Editing a nanobody against an EVE domain-containing protein from Thermotogae

The target, an EVE domain-containing protein: MRIAKSRSWEAFRTGREHGVWGCNRKRYGNWKPGERLVFFIENNGVAICEITGEQFESDEIIWEDNLFPNRIKFSCSNVLEGKSGAELQASIKKILREGYGPTYGTLILFGTEIPEELEKKIEELI

The starting nanobody, numbered sequentially along its chain: QVQLQESGGGLVEAGGSLRLSCLGSGLISSLRSVGWFRQAPGKEREFVASIRWDSGSTNYADSVKGRFTISRDNAKNTVYLQMSSLKPEDTAVYYCAGLTRSREQVWGQGTQVTVSS

Folding the sequences together gives this model.
């Protein structure tokens, strides 16, 4: 399981319409098709997704404000917004904080695989 | 290691139905997920559908939602792709793929699906 963050609903929606997510760092090098991908979208959204392709580089302009040339393909089975999205995001963050600790944000920042025991707890919620 | 073998491909008319099977030579339940990818001539391989073995949670590409159904049969060590309302653009080699718990991929050899107009 991997967790990614989108700073905006617009950036997430644009990426999803193209079936790709992106960053400026070489973050996705060991991400594999079939892994769960969970998005935190702002403070009120969760997208339940799966990695569907290996990391690739692209100069195709998708987002207006940044290229984000390091890409991963993904597909979503569910997207929760509003109260439902906020509650699920908070519940997942609580699992991460309690099991990993207050620095769990580094898992998201570096795209590190979520520890298996925490992944199992999160899978039960989603 | 698990080895995967596809079957059930063939020629079918547009609007028709076909069921693909993915049989494991080892316990397919040892995989985190099993899915289907397809590749048409001159195109990149694309995701079609997946199922998470433990939860039964499914995912579909937008192009096949409502037409294709992925399922599992644990007793038969098999994953199925039920394809309905087939279109000429569904013509491809269909590959079964799995992800191991150590995040290594396993691929089948592929089965040809041809949809005639």
């Amino acid at each position: 399981m991997r967790i990614a963050k989108s700073r905006s609903w617009e950036a997430f929606r644009t990426g999803r319409e193209h079936g790709v997510w992106g960053c400026n760092r070489k973050r996705y090098g060991n991400w594999k098709p079939g892994e769960r991908l969970v998005f935190f979208i702002e403070n009120n959204g969760v997208a339940i997704c799966e990695i569907t392709g290996e990391q690739f580089e692209s100069d195709e302009i998708i987002w207006e404000d940044n290229l984000f040339p390091n890409r991963i393909k993904f597909s979503c089975s569910n997207v929760l917004e509003g109260k439902s999205g906020a509650e699920l995001q908070a519940s997942i963050k609580k699992i991460l904080r309690e099991g990993y600790g207050p620095t769990y944000g580094t898992l998201i920042l570096f795209g590190t695989e979520i520890p298996e025991e925490l992944e199992k707890k999160i899978e039960e919620l989603i | 290691q698990v080895q995967l073998q596809e079957s059930g491909g063939g020629l079918v008319e547009a609007g028709g139905s076909l069921r693909l099977s993915c049989l494991g030579s080892g316990l397919i339940s040892s995989l985190r997920s099993v899915g289907w990818f397809r590749q048409a001539p001159g195109k990149e391989r694309e995701f079609v559908a997946s199922i998470r073995w433990d939860s039964g949670s499914t995912n579909y590409a937008d192009s096949v939602k409502g037409r294709f159904t992925i399922s599992r049969d644990n007793a038969k060590n098999t994953v199925y792709l039920q394809m309905s309302s087939l279109k000429p653009e569904d013509t491809a080699v269909y590959y079964c793929a799995g992800l191991t718990r150590s995040r290594e991929q396993v691929w089948g050899q592929g089965t040809q699906v041809t949809v005639s107009s």

All structures and binding effects described here were computed, not measured, and may be mistaken.

1. The first candidate carried S50→K in CDR2, an edit predicted to be strongly deleterious. The binder's serine had formed a hydrogen bond with target E50, whereas the lysine variant could not be placed reliably on the target. Lysine might seem a natural partner for glutamate, but its long side chain may not have fitted where serine did. The starting design remained the baseline.

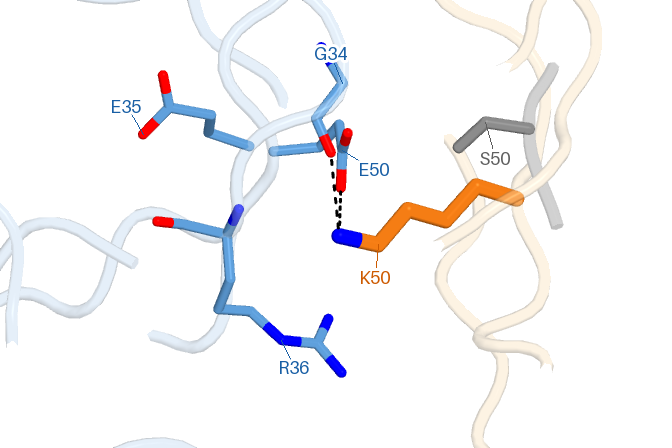
S50→K is shown with target G34, E35, R36 and E50, with the old side chain in gray, the new one in orange and target residues in blue. Throughout, dashed lines are the polar contacts of just the one model drawn; the text follows the consensus of the predictions, so the two can differ.

2. R52→K, also in CDR2, was expected to hurt badly. Arginine had formed salt bridges with target E119 and E123, hydrogen-bonded to the backbone of target G34, and rested against target R36 despite their shared positive charge. No dependable binding arrangement emerged with lysine, which suggested that charge alone could not replace arginine's broad, flat end group.

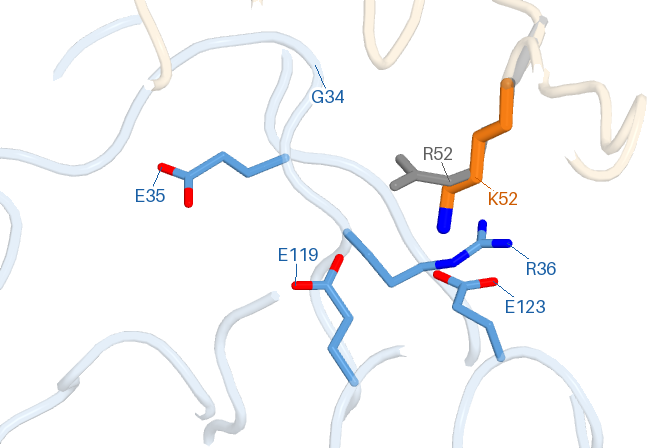
R52→K is overlaid on the earlier design's pose, with target G34, E35, R36, E119 and E123.

3. Combining R52→F in CDR2 with R103→K in CDR3 was predicted to be beneficial. Phenylalanine gave up arginine's salt bridges and hydrogen bond but lay against target E35, R36 and E50, without bringing a positive charge up to R36. Binder K103 kept the packing against target E35 and E113 and the salt bridge to E113, and in this model its charge no longer sat near target R2. Binder F47 also gained contact with target E50. Better packing and less repulsion may have contributed, though neither edit could be credited alone. Both entered the baseline.

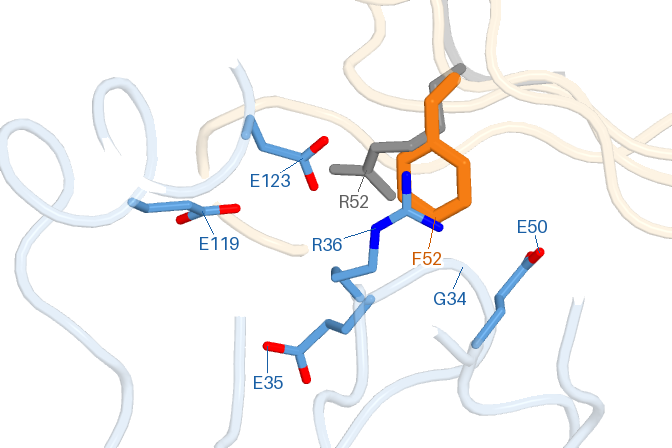
R52→F is shown with target G34, E35, R36, E50, E119 and E123.

4. In CDR1, R32→K was expected to help. In the baseline, arginine had packed against target E119 and formed a salt bridge with it, while lysine made salt bridges to target E113 as well as E119. Its compact charged tip may have sat more easily between these glutamates. The edit was carried forward.

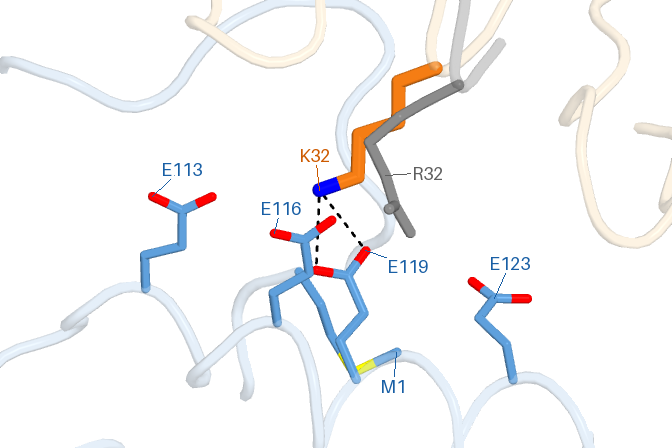
R32→K appears beside target M1, E113, E116, E119 and E123.

5. The CDR2 edit F52→L came out as strongly deleterious in the prediction. The baseline's phenylalanine had covered target G34, E35, R36 and E50, but with leucine the model of the complex was uncertain. Both residues are hydrophobic, so the ring's flat shape and greater reach probably mattered. The binder kept F52.

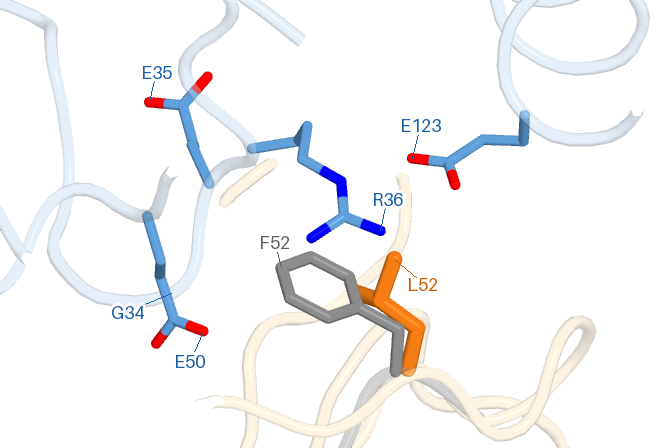
F52→L is shown among target G34, E35, R36, E50 and E123.

6. With S33→R in CDR1, the predicted effect was deleterious. Serine had touched target G34 and hydrogen-bonded to its backbone. Arginine still touched G34, but bonded to the backbone of target P33 instead and added a salt bridge to target E50. Elsewhere, binder K103 gained packing against target E35, and binder Q105 traded packing against target P33 for a hydrogen bond to its backbone. These mostly attractive contacts did not explain the setback, and the edit was dropped.

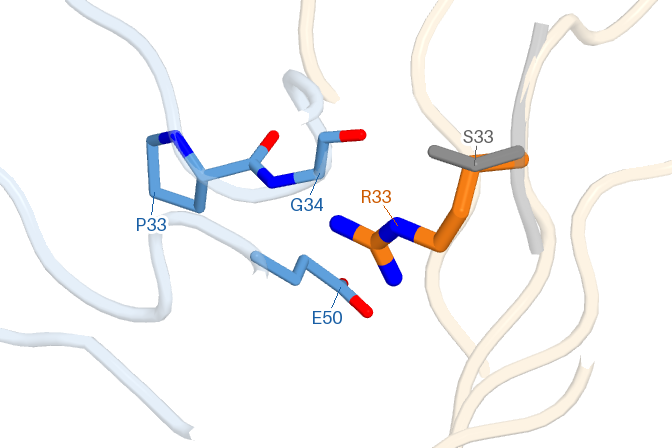
S33→R is drawn with target P33, G34 and E50.

7. F52→W in CDR2 was expected to hurt considerably. Tryptophan stayed against target E35 and R36 but lost phenylalanine's contacts with target G34 and E50. Binder N59 also lost its hydrogen bond to target E50, although binder K103 gained contact with target E35. The larger ring system seemed to disturb the fit around E50, and the baseline stood.

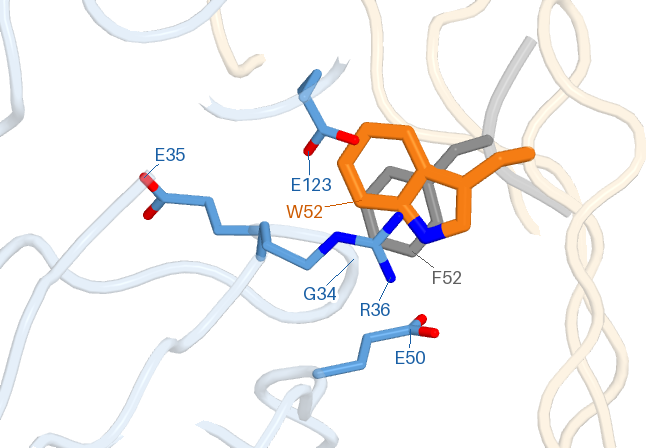
F52→W is shown with target G34, E35, R36, E50 and E123.

8. A candidate pairing F52→Y with S57→E, both in CDR2, was predicted to be highly deleterious. Tyrosine hydrogen-bonded to the backbone of target G34, E35 and R36, and still packed against target R36 and E50, but no longer against G34 or E35. Binder E57 replaced serine's hydrogen bond to target R36 with a salt bridge and added a hydrogen bond to target S77. Meanwhile, binder F47 lost contact with target E50. Polar groups must shed water to enter an interface, and the new bonds may not have repaid that cost. Neither edit was kept.

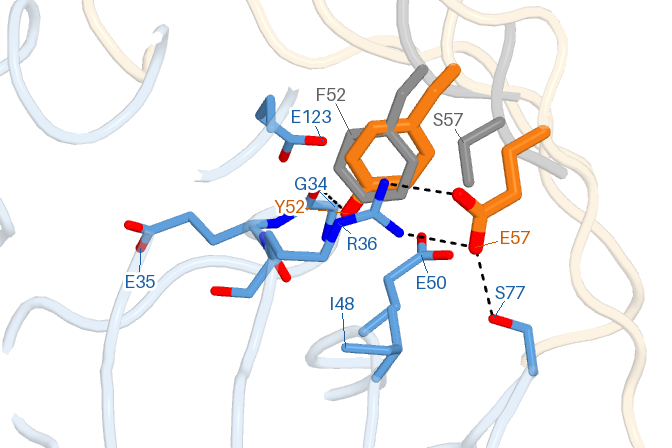
F52→Y and S57→E appear with target G34, E35, R36, I48, E50, S77 and E123.

9. F52→Y together with T58→V, again in CDR2, was expected to hurt severely. Tyrosine made the same backbone hydrogen bonds but packed only against target R36. Binder position 58 just grazed target S77, whether as threonine or valine. Binder N59 lost its bond to target E50, while binder K103 gained packing against target E35. Tyrosine, common to this candidate and the previous one, was the likelier cause, although it was never tested alone. The baseline was unchanged.

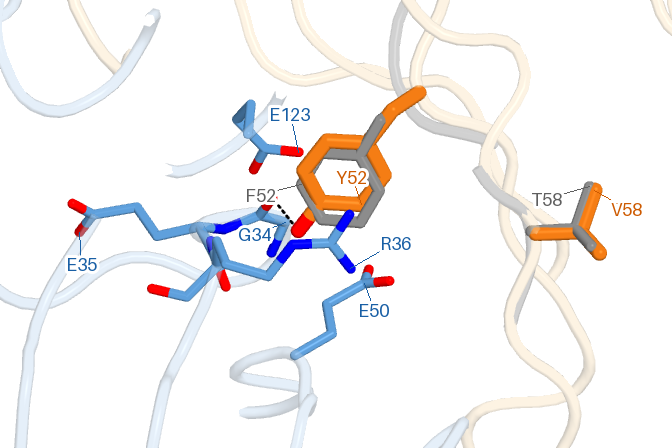
F52→Y and T58→V are shown with target G34, E35, R36, E50 and E123.

10. For K32→E in CDR1 combined with F52→T in CDR2, the prediction was strongly deleterious. The first edit put a negative charge where lysine had paired with target E113 and E119. The second removed the ring that had lain across target G34, E35, R36 and E50. No trustworthy model of the complex resulted, and either edit could have been responsible, so both were left behind.

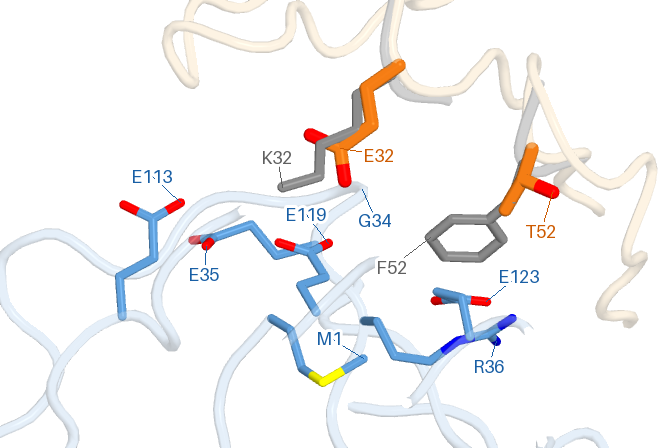
K32→E and F52→T are overlaid on the earlier design's pose, with target M1, G34, E35, R36, E113, E119 and E123.

11. S50→G in CDR2 was expected to hurt greatly. Glycine lacked the hydroxyl that had bonded to target E50, and the binder's placement became uncertain. Added backbone flexibility may also have played a part. Since lysine had fared poorly here too, the position appeared to need a side chain that was both small and able to hydrogen-bond. Serine stayed.

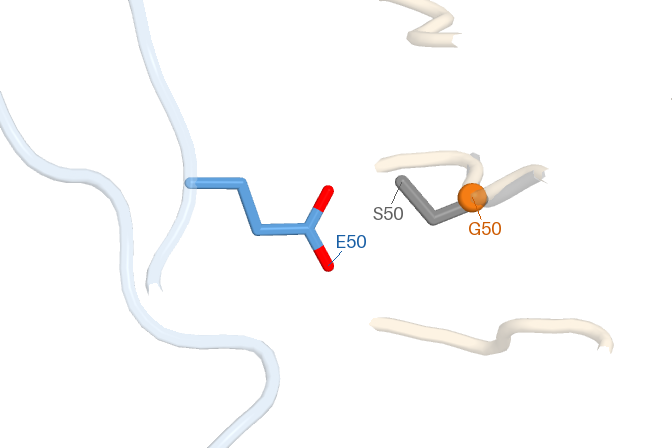
S50→G is superimposed on the earlier design's pose, beside target E50.

12. On its own, the CDR1 edit K32→E was predicted to be strongly deleterious. Lysine had formed salt bridges with target E113 and E119, and the glutamate variant yielded no convincing complex, plausibly because those acidic residues repelled it. The charge reversal was thus enough for a large predicted loss even with binder F52 intact. The baseline retained lysine.

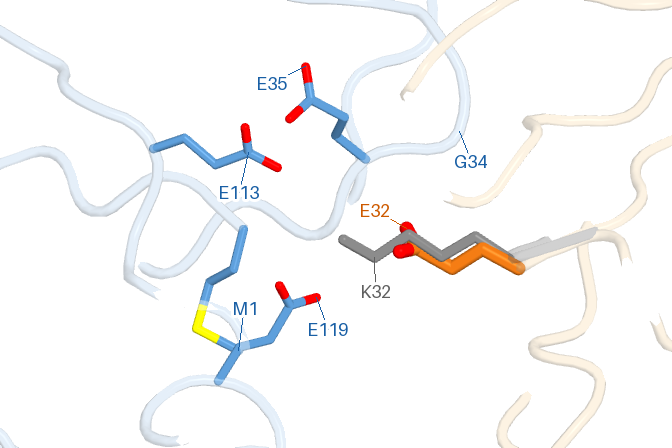
K32→E is overlaid on the earlier design's pose, with target M1, G34, E35, E113 and E119.

13. In CDR3, L99→D was expected to hurt substantially. Leucine had nestled against target G34 and E35, while the aspartate variant had no reliable placement. The edit probably both removed useful nonpolar surface and set a negative charge beside the target's glutamate. It was not kept.

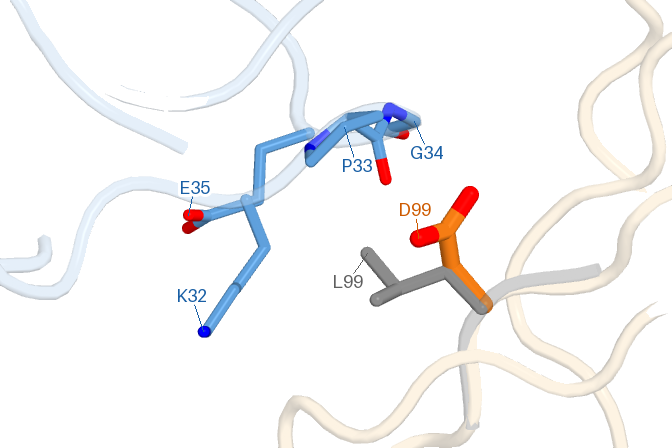
L99→D is superimposed on the earlier design's pose, with target K32, P33, G34 and E35.

14. At the same CDR3 position, L99→W gave a markedly deleterious prediction. Leucine's fit against target G34 and E35 gave way to a model too uncertain to interpret. Tryptophan may simply have been too bulky, which, together with the aspartate result, pointed to a need for a medium-sized nonpolar residue. Leucine remained in the baseline.

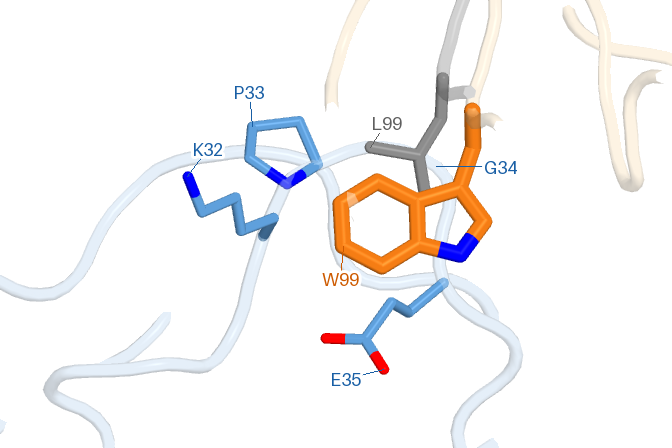
L99→W is drawn with target K32, P33, G34 and E35.

15. R101→N, also in CDR3, was expected to hurt badly. Arginine had made only glancing contact with target E116, yet the asparagine variant could not be positioned with any certainty. So marginal a contact did not account for the loss. Arginine may have supported the loop's shape or provided longer-range attraction to the target's acidic residues, and it was retained.

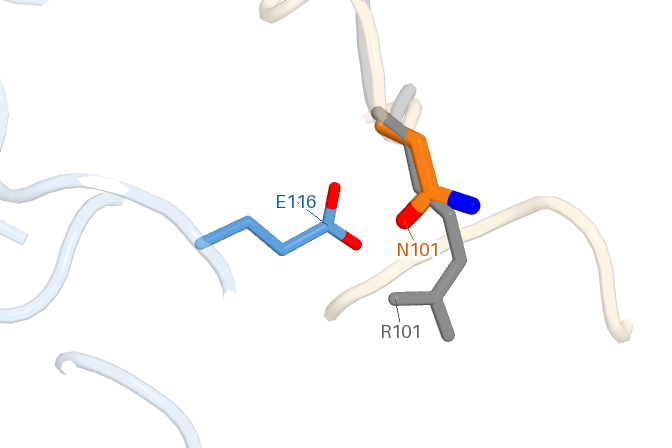
R101→N is overlaid on the earlier design's pose, near target E116.

16. The CDR1 edit S33→N was predicted to be beneficial. Asparagine preserved the packing against target G34 but exchanged serine's hydrogen bond to the G34 backbone for one to target E50. Binder K103 also gained contact with target E35. Arginine at position 33 had reached E50 too and fared worse, so the advantage may have come from engaging it with a compact, neutral side chain. This candidate became the baseline.

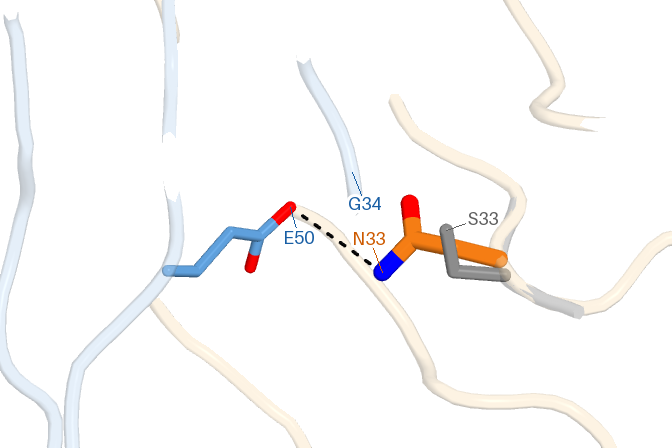
S33→N is shown with target G34 and E50.

The best design overall carried R32→K, S33→N, R52→F and R103→K. It was predicted to be a far better binder than the starting nanobody, and its interface was modelled with confidence.

Its sequence: QVQLQESGGGLVEAGGSLRLSCLGSGLISSLKNVGWFRQAPGKEREFVASIFWDSGSTNYADSVKGRFTISRDNAKNTVYLQMSSLKPEDTAVYYCAGLTRSKEQVWGQGTQVTVSS

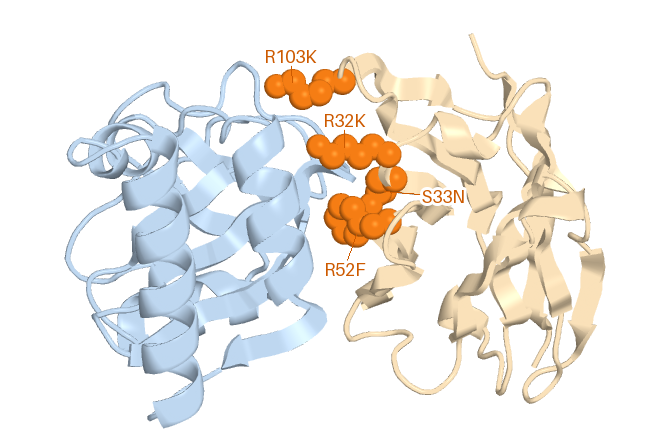
The whole final complex is shown with the target in pale blue, the binder in pale orange and the side chains that differ from the start as orange spheres.

The predictions favored a binder that covered target G34, E35 and R36 with closely fitting nonpolar side chains, namely phenylalanine at position 52 and leucine at 99. They also favored meeting target E50 with compact, neutral hydrogen-bonding groups, supplied by binder N33, S50 and N59. Positive charge suited the target's other acidic residues: binder K32 paired with target E119 in the final model, binder K103 paired with target E113 despite lying near target R2 again, and binder R101 appeared worth keeping.

Unedited binder residues completed the interface, although their importance was not tested. E44 formed a salt bridge with target K73, F47 lay against target E50, T52 and S75, N59 and Y60 hydrogen-bonded with target S75, and Q105 engaged target P33.

The predictions disfavored acidic residues at binder positions 32 and 99, long basic ones at 33 and 50, glycine at 50, leucine or lysine at 52, and tryptophan at 52 or 99. Tyrosine at 52 was probably unsuitable as well. Around target G34 and E50, they favored side chains of fitting size and shape over those that merely added hydrogen bonds or salt bridges.